# A helical minibinder against an anti-sigma factor antagonist

A lysine stood out at this site on the anti-sigma factor antagonist, paired with two aspartates of the starting minibinder. Beside it stretched a mostly helical surface of aliphatic and small polar residues.

Target sequence: MSQGPRRLLRLETVDGVTVVSFVDTKIVTEEQIQEVGEQLYSLVEDEGHKSLLLNFGNVQYLSSAALGKLINLKKKVAAVKGKLKLCCIHPDLLEVFRITRLDQVFEIYPEEQTALDKF

Starting binder, 69 residues: SSDEEEFIKYLFLYIFLKDLYDSVLKDFLEDMEEDDDDDDDDDEEIREILENLLEMIEELEEIIKEFLN

This is the structural model for those sequences.
Amino acid sequence: MSQGPRRLLRLETVDGVTVVSFVDTKIVTEEQIQEVGEQLYSLVEDEGHKSLLLNFGNVQYLSSAALGKLINLKKKVAAVKGKLKLCCIHPDLLEVFRITRLDQVFEIYPEEQTALDKF
Amino acid sequence: SSDEEEFIKYLFLYIFLKDLYDSVLKDFLEDMEEDDDDDDDDDEEIREILENLLEMIEELEEIIKEFLN
């Protein structure tokens, strides 16, 4: 499968940090989840980004499969001694992280600038 | 009823956690086949996540069994 243009993520570089936003408000289908995961992994494995900030401000829903992709992304970032932070997660979604105890696994910040200041 | 709502919430959470566990486990097992020389700190965190998920799943199974009893 040849890689197409990146359509599910929006990227911005701020002071050496790759800030990733999600184009869709919901990532629901197996195909969407797989594609998002592959695009996120490619930032680290293929494009050499080591400092990633994921901004969830546009995201209203996260499935268990999507959370699995985030956990695997964390492993890939750690393998290259990088940094992964999350920000702007809506309160309803934060509860999902708390229930799964993933709030203890990820560094989560309420605002993008607050996260950027901590890189 | 309030009992039915609570049961449905536990069942939904159980299904969600099982799906999450399976997804994490699948990726973990696939990565072990590709292991080069990066060993063990990364793997240990994933093992801890899996263990915590399994504990929560098992607790929910007991709660659900009590509703079905």
């Amino acid at each position: 499968m040849s890689q197409g243009p990146r359509r599910l993520l929006r990227l911005e570089t701020v002071d050496g940090v790759t800030v990733v936003s999600f184009v869709d408000t919901k990532i629901v289908t197996e195909e969407q989840i797989q594609e998002v995961g592959e695009q996120l992994y490619s930032l680290v494995e293929d494009e050499g980004h080591k400092s990633l900030l994921l901004n969830f401000g546009n995201v209203q829903y996260l499935s268990s499969a999507a959370l699995g992709k985030l956990i695997n992304l964390k492993k890939k970032v750690a393998a290259v001694k990088g940094k992964l932070k999350l920000c702007c997660i809506h309160p309803d979604l934060l509860e999902v992280f708390r229930i799964t105890r993933l709030d203890q696994v990820f560094e989560i910040y309420p605002e993008e600038q607050t996260a950027l200041d901590k890189f | 009823s309030s009992d039915e709502e609570e049961f449905i919430k536990y069942l939904f959470l159980y299904i969600f956690l099982k799906d999450l566990y399976d997804s994490v486990l699948k990726d973990f097992l696939e990565d072990m086949e590709e292991d080069d020389d990066d060993d063990d700190d990364d793997d240990e965190e994933i093992r801890e996540i899996l263990e915590n998920l399994l504990e929560m799943i098992e607790e929910l199974e007991e709660i659900i069994k009590e509703f079905l009893n």

All structures were predicted, and every effect on binding described here came from calculation rather than experiment. Of the residues named below, those numbered above 60 are the target's and the rest are the binder's. Each variant was made from the best design so far, the parent, and compared with it.

## The helix faces and their charged rim

The first variant combined L20->F, V24->Y, D31->Y and E45->N. In the parent, L20 lay against S64, L67 and T100, V24 touched I71, and D31 and E45 formed salt bridges with K75 and K74, respectively. The set was computed to be strongly unfavorable. No reliable binding pose emerged, perhaps because the rings crowded the interface while two charge pairs were removed.

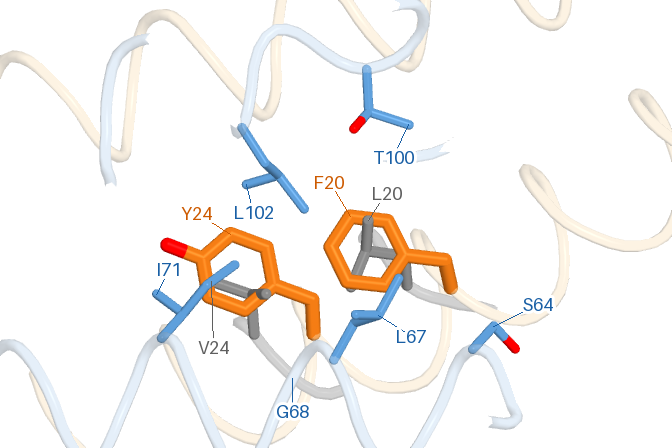
L20->F and V24->Y near target L67, I71 and T100, with old side chains gray, new ones orange and target residues blue. Each close-up shows one of several predicted models, with close polar atoms joined by dashes; a bond that most other predictions lack is treated as absent in the text.

L13->N, D31->E, D42->N and I49->E altered residues that met, in turn, I99, K75, A78 and the pair I71 and V105. The computed effect was highly unfavorable. N13 and E31 kept their partners, but N42 left A78 and E49 lost V105. A carboxylate among aliphatic side chains is costly to desolvate, making E49 a plausible cause.

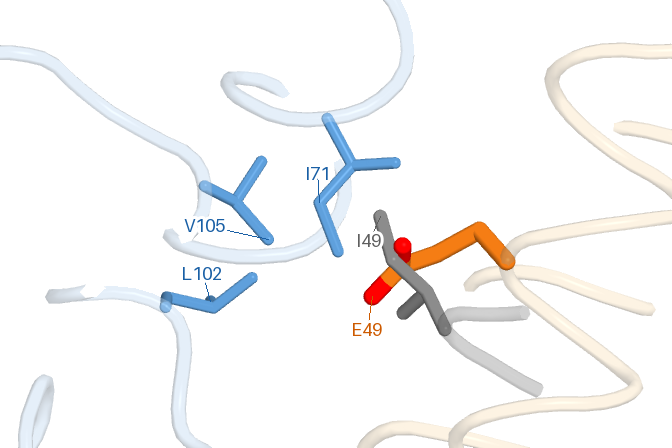
I49->E beside target I71, L102 and V105.

Next came F16->Y, L20->D, D43->S and E45->K. F16 had rested on S63, S64, L67 and V96, next to L20, while D43 paired with K75 and E45 with K74. This variant was computed to be very unfavorable and could not be placed with confidence. Charge against L67 and the loss of both acids facing the lysines may each have contributed.

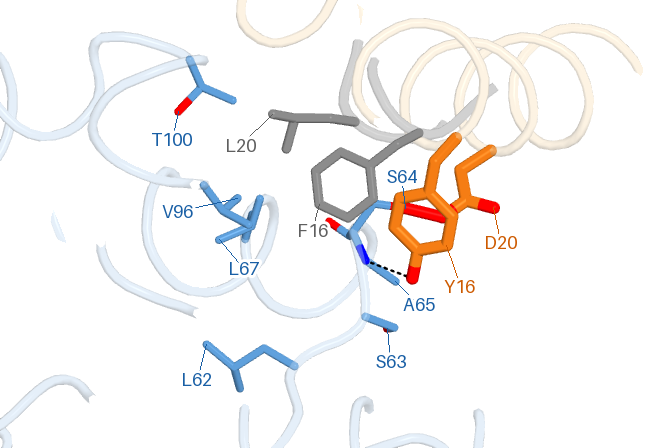
F16->Y and L20->D near target S64, L67, V96 and T100.

E45->M replaced the partner of K74, and N52->T changed a residue that grazed R101. Together they were computed to be neutral, and the parent was retained. M45 lay along K74 and K75, and T52 met R101, so added packing may have offset the lost salt bridge.

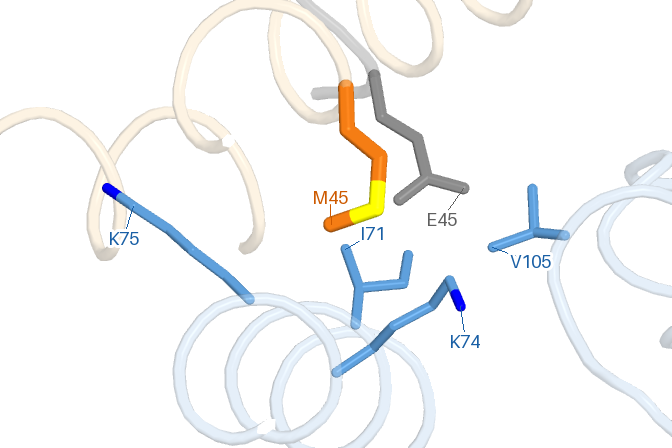
E45->M beside target K74 and K75.

## The nonpolar patch around L67 and I71

F16->M removed the ring lying on L67 and V96, while I49->V shortened the side chain on I71 and V105. Although both remained hydrophobic, the pair was computed to be sharply unfavorable. The model found no dependable pose, suggesting that shape mattered at one or both positions.

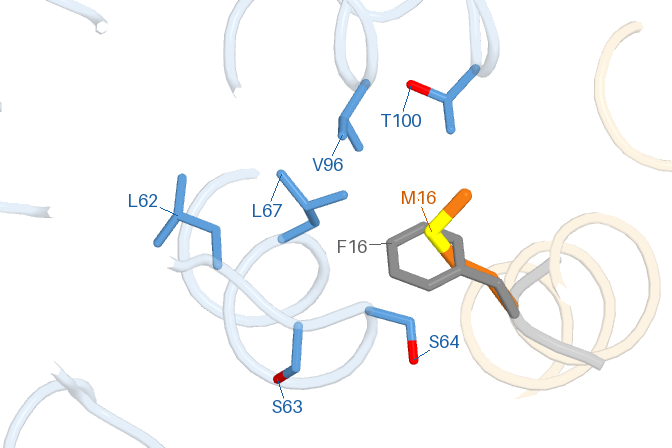
F16->M among target S63, S64, L67 and V96.

Another variant carried L13->T, L20->N, V24->L and D38->E. The three helix 1 residues had covered I99, the L67 region and I71, and D38 in the loop had brushed A79. The computed outcome was strongly unfavorable, with no clear docking arrangement. An amide at position 20 was probably a poor match for L67, though it was not tested alone.

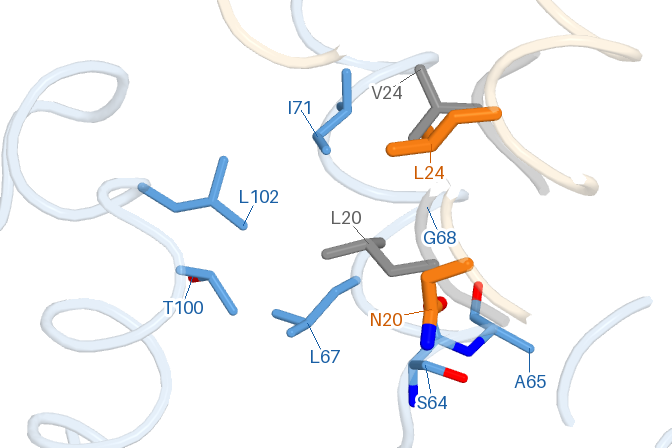
L20->N and V24->L, laid onto the parent's pose, near target L67, I71 and T100.

D19->T, L20->H and M56->A changed a faint contact with S64, the leucine on L67, and the methionine on T100 and R101. They were computed to be heavily unfavorable, and the binding mode was unresolved. A polar ring and a truncation may have stripped nonpolar cover from around T100.

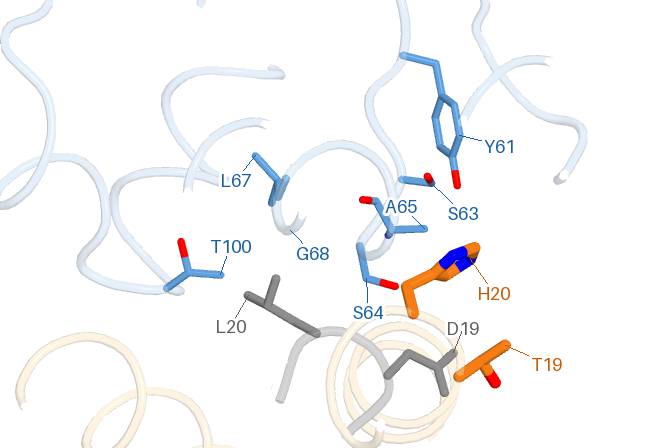
L20->H and D19->T, overlaid on the parent's pose, near target S64, L67 and T100.

## The target helix from L67 to K75

D31->Y, D43->P and I46->T all involved partners of K75: two salt-bridging aspartates and an isoleucine packed against it. The combination was computed to be very unfavorable. Y31 and T46 only skimmed the lysine, and P43 made no lasting target contact. A new salt bridge from D40 to K81 apparently could not compensate.

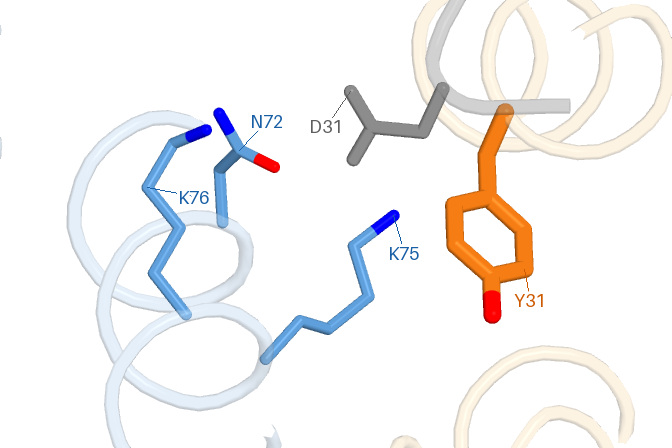
D31->Y near target N72, K75 and K76.

With L13->E, V24->F and E45->L, the affected contacts were I99, I71 and K74. The computed result was unfavorable. All three contacts persisted, F24 also reached G68, and D27 paired with K69, but the salt bridges from positions 45 and 31 disappeared. Those losses, or the charge beside I99, may have outweighed the gains.

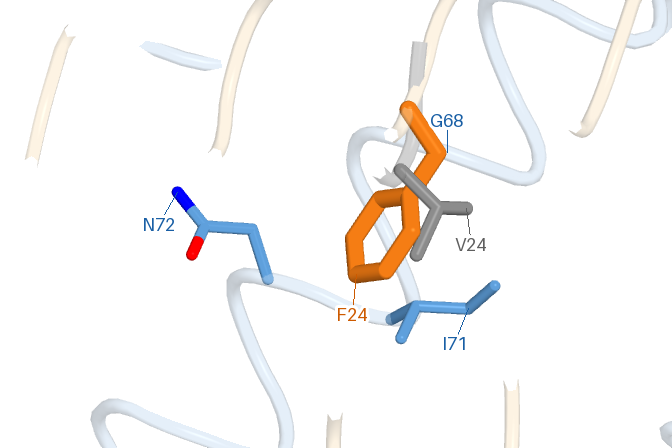
V24->F beside target G68, I71 and N72.

E45->D and I46->A shortened the partners of K74 and K75, while E55->Y replaced a residue just within reach of R101. This was computed to be highly unfavorable and yielded no trustworthy pose. Alanine may have been too small to support the aliphatic stem of K75.

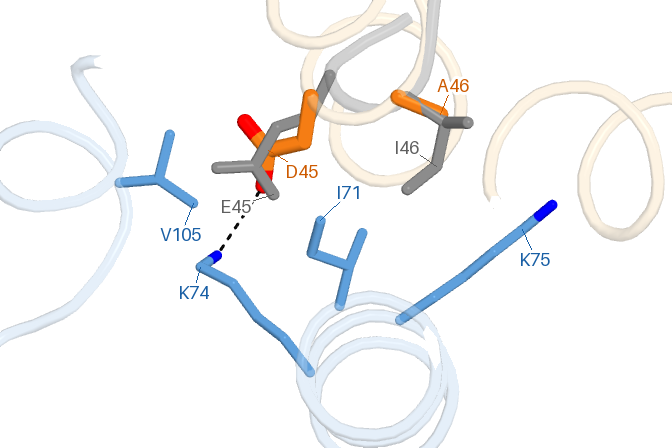
E45->D and I46->A near target I71, K74 and K75.

F16->A cut away the ring over L67 and V96, accompanied again by I49->V opposite I71 and V105. The pair was computed to be strongly unfavorable, with the complex left uncertain. A cavity at position 16 was a reasonable explanation, but the valine, shared with the earlier methionine variant, could not be excluded.

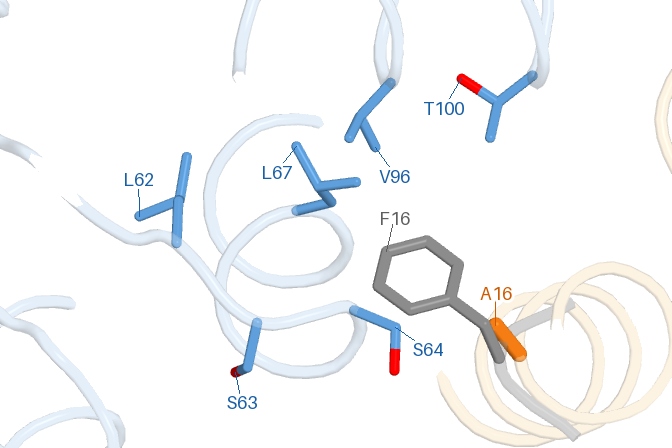
F16->A among target S63, L67 and V96.

## Around A65 and T100

S23->H and L53->F enlarged two residues with only glancing contacts, S23 with A65 and G68, and L53 with T100. The variant was computed to be favorable and became the parent. H23 settled against A65, and F53 reached I71 and L102. Either could have helped by filling spare room at the interface.

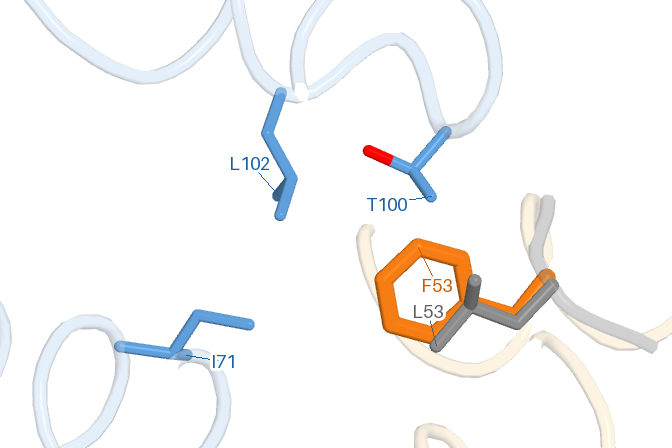
L53->F near target I71, T100 and L102.

On this parent, L20->F was paired with D42->S. L20 still sat on S64, L67 and T100, while D42 touched K75, A78 and A79 and hydrogen-bonded to the A79 backbone. The computed change was severely unfavorable. As in the earlier F20 variant, no convincing pose formed, consistent with too little room for a ring.

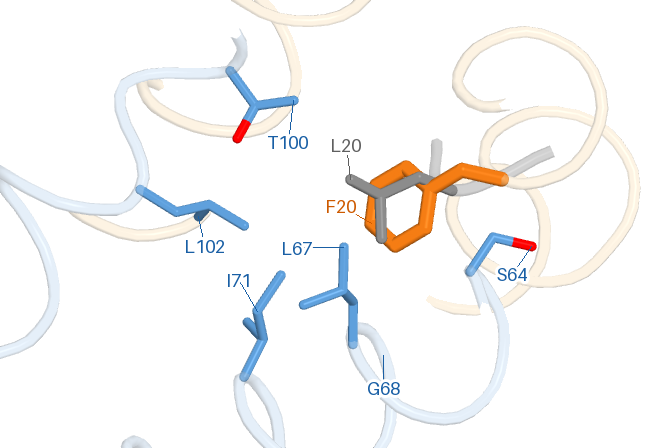
L20->F among target S64, L67 and T100.

H23->D, K26->A, E45->M and I46->V followed. H23, E45 and I46 had contacted A65, K74 and K75, respectively, and K26 had no regular target partner. The set was computed to be unfavorable. D23 added a hydrogen bond to the A65 backbone, M45 behaved as in the earlier neutral variant, and V46 stayed on K75, so the contacts did not explain the decline.

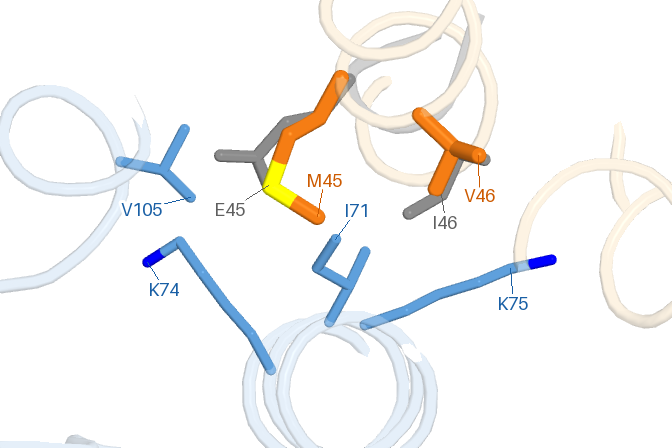
E45->M and I46->V beside target K74 and K75.

L20->W put an indole in place of the leucine on L67, and D27->S shortened the residue touching N72. These were computed to be very unfavorable, and the binder could not be reliably positioned. Excess bulk at position 20 was again the likely difficulty.

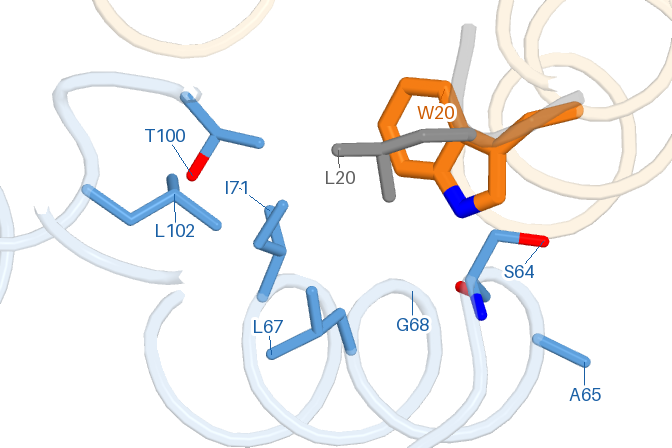
L20->W, placed on the parent's pose, near target S64, L67 and T100.

## The edges at A79 and R101

I8->A changed a residue with no sustained target contact, D42->A removed the hydrogen bond to A79, and I46->V trimmed a partner of K75. Computed to be favorable, all three were carried forward. A42 made only light contacts and V46 kept K75, while D31 gained a salt bridge with K76 and D39 met A79. The benefit may have come from a resettling of the acidic loop region.

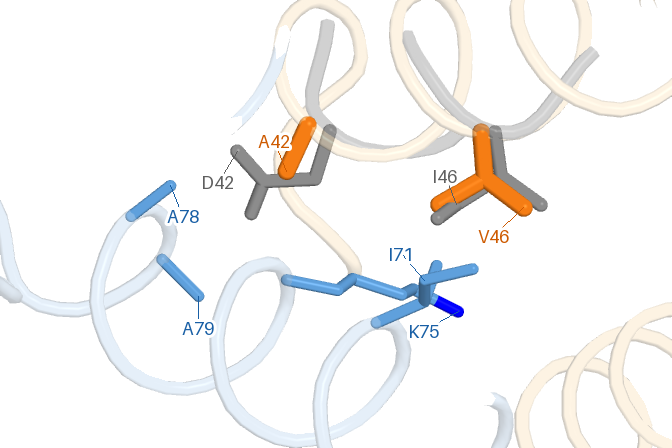
D42->A and I46->V near target K75, A78 and A79.

L13->N, D19->E, E45->L and M56->I were then combined. L13 had touched I99, D19 had grazed S64, E45 had paired with K74, and M56 had lain on T100 and R101. The computed effect was favorable, making this the parent. E19 hydrogen-bonded to S64, plausibly through its longer reach, and the other three kept their packing partners. A42 also closed onto A78 and A79, and F53 onto T100, so no single substitution could be credited.

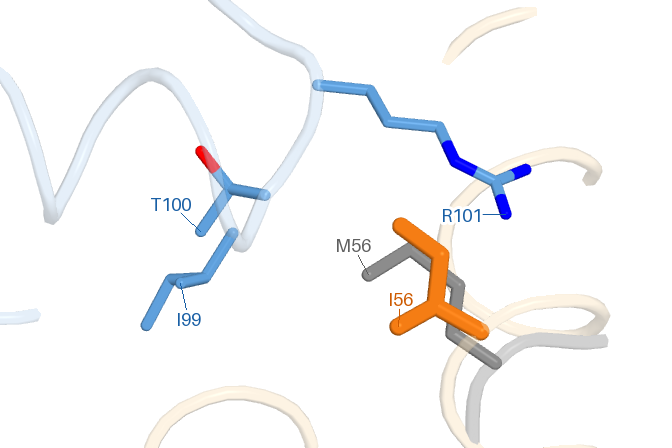
M56->I beside target I99, T100 and R101.

D36->K in the loop and N52->T in helix 2 replaced residues lacking any persistent target contact. They were computed to make little difference and were not kept. K36 remained unengaged, and T52 again met R101, a peripheral contact that seemed to add little.

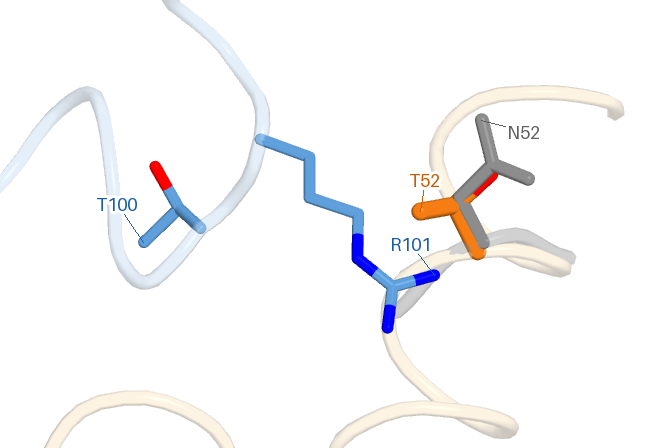
N52->T near target T100 and R101.

## Between L67 and L102

L20->V, D31->E and F53->L changed the leucine on S64, L67 and T100, an aspartate paired with K75, and the ring on I71, T100 and L102. The variant was computed to be roughly neutral, so the parent stayed. V20 lost T100, L53 kept only T100, E31 switched to K76, and L17 gained I99. Smaller aliphatic residues thus appeared tolerable together, and the ring at 53 was not indispensable.

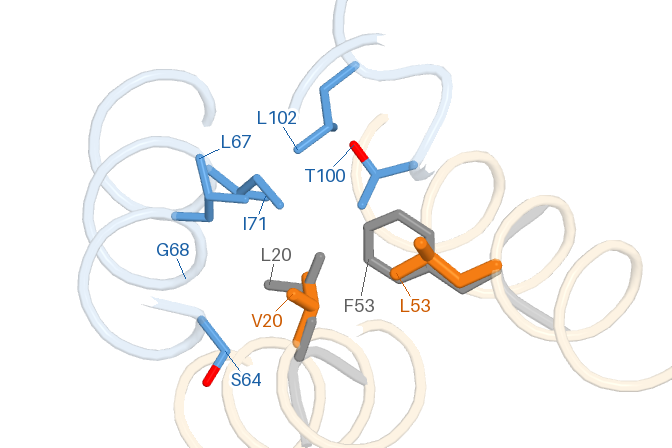
L20->V and F53->L near target L67, I71, T100 and L102.

## The whole interface

The best design carried I8->A, L13->N, D19->E, S23->H, D42->A, E45->L, I46->V, L53->F and M56->I. Its interface was confidently predicted and computed to be far more favorable than that of the start.

Final binder: SSDEEEFAKYLFNYIFLKELYDHVLKDFLEDMEEDDDDDDDADELVREILENFLEIIEELEEIIKEFLN

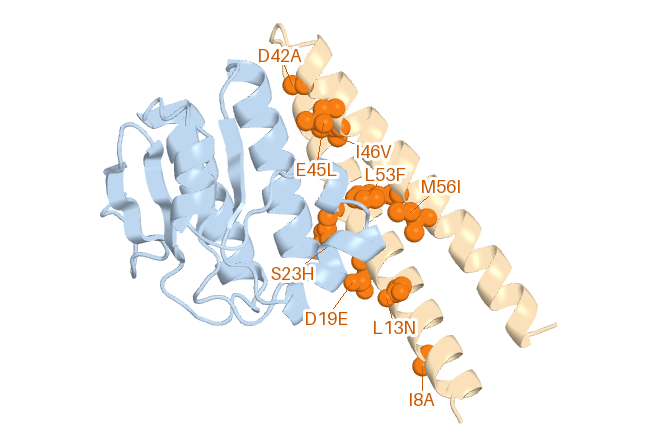
The final complex, with the target pale blue, the binder pale orange and side chains that differ from the start as orange spheres.

The predictions favored a closely fitted nonpolar center, although every substitution was tested alongside others. That meant phenylalanine at 16 over L67 and V96, leucine or possibly valine at 20, valine at 24 on I71, and isoleucine at 49 on I71 and V105. Histidine at 23 and phenylalanine at 53 were favorable as a pair. Around K75, the predictions favored acids at 31 and 43 with isoleucine or valine at 46. In the final model, E19 hydrogen-bonded to S64, I56 covered T100 and R101, and further acids met K81 and R101. Positions 13 and 45 were more permissive, and the K74 salt bridge was dispensable.

The changes to avoid, by these predictions, were aromatic or polar residues at 20, charge at 49, trimming 16 and 49 together, and stripping K75 of its partners.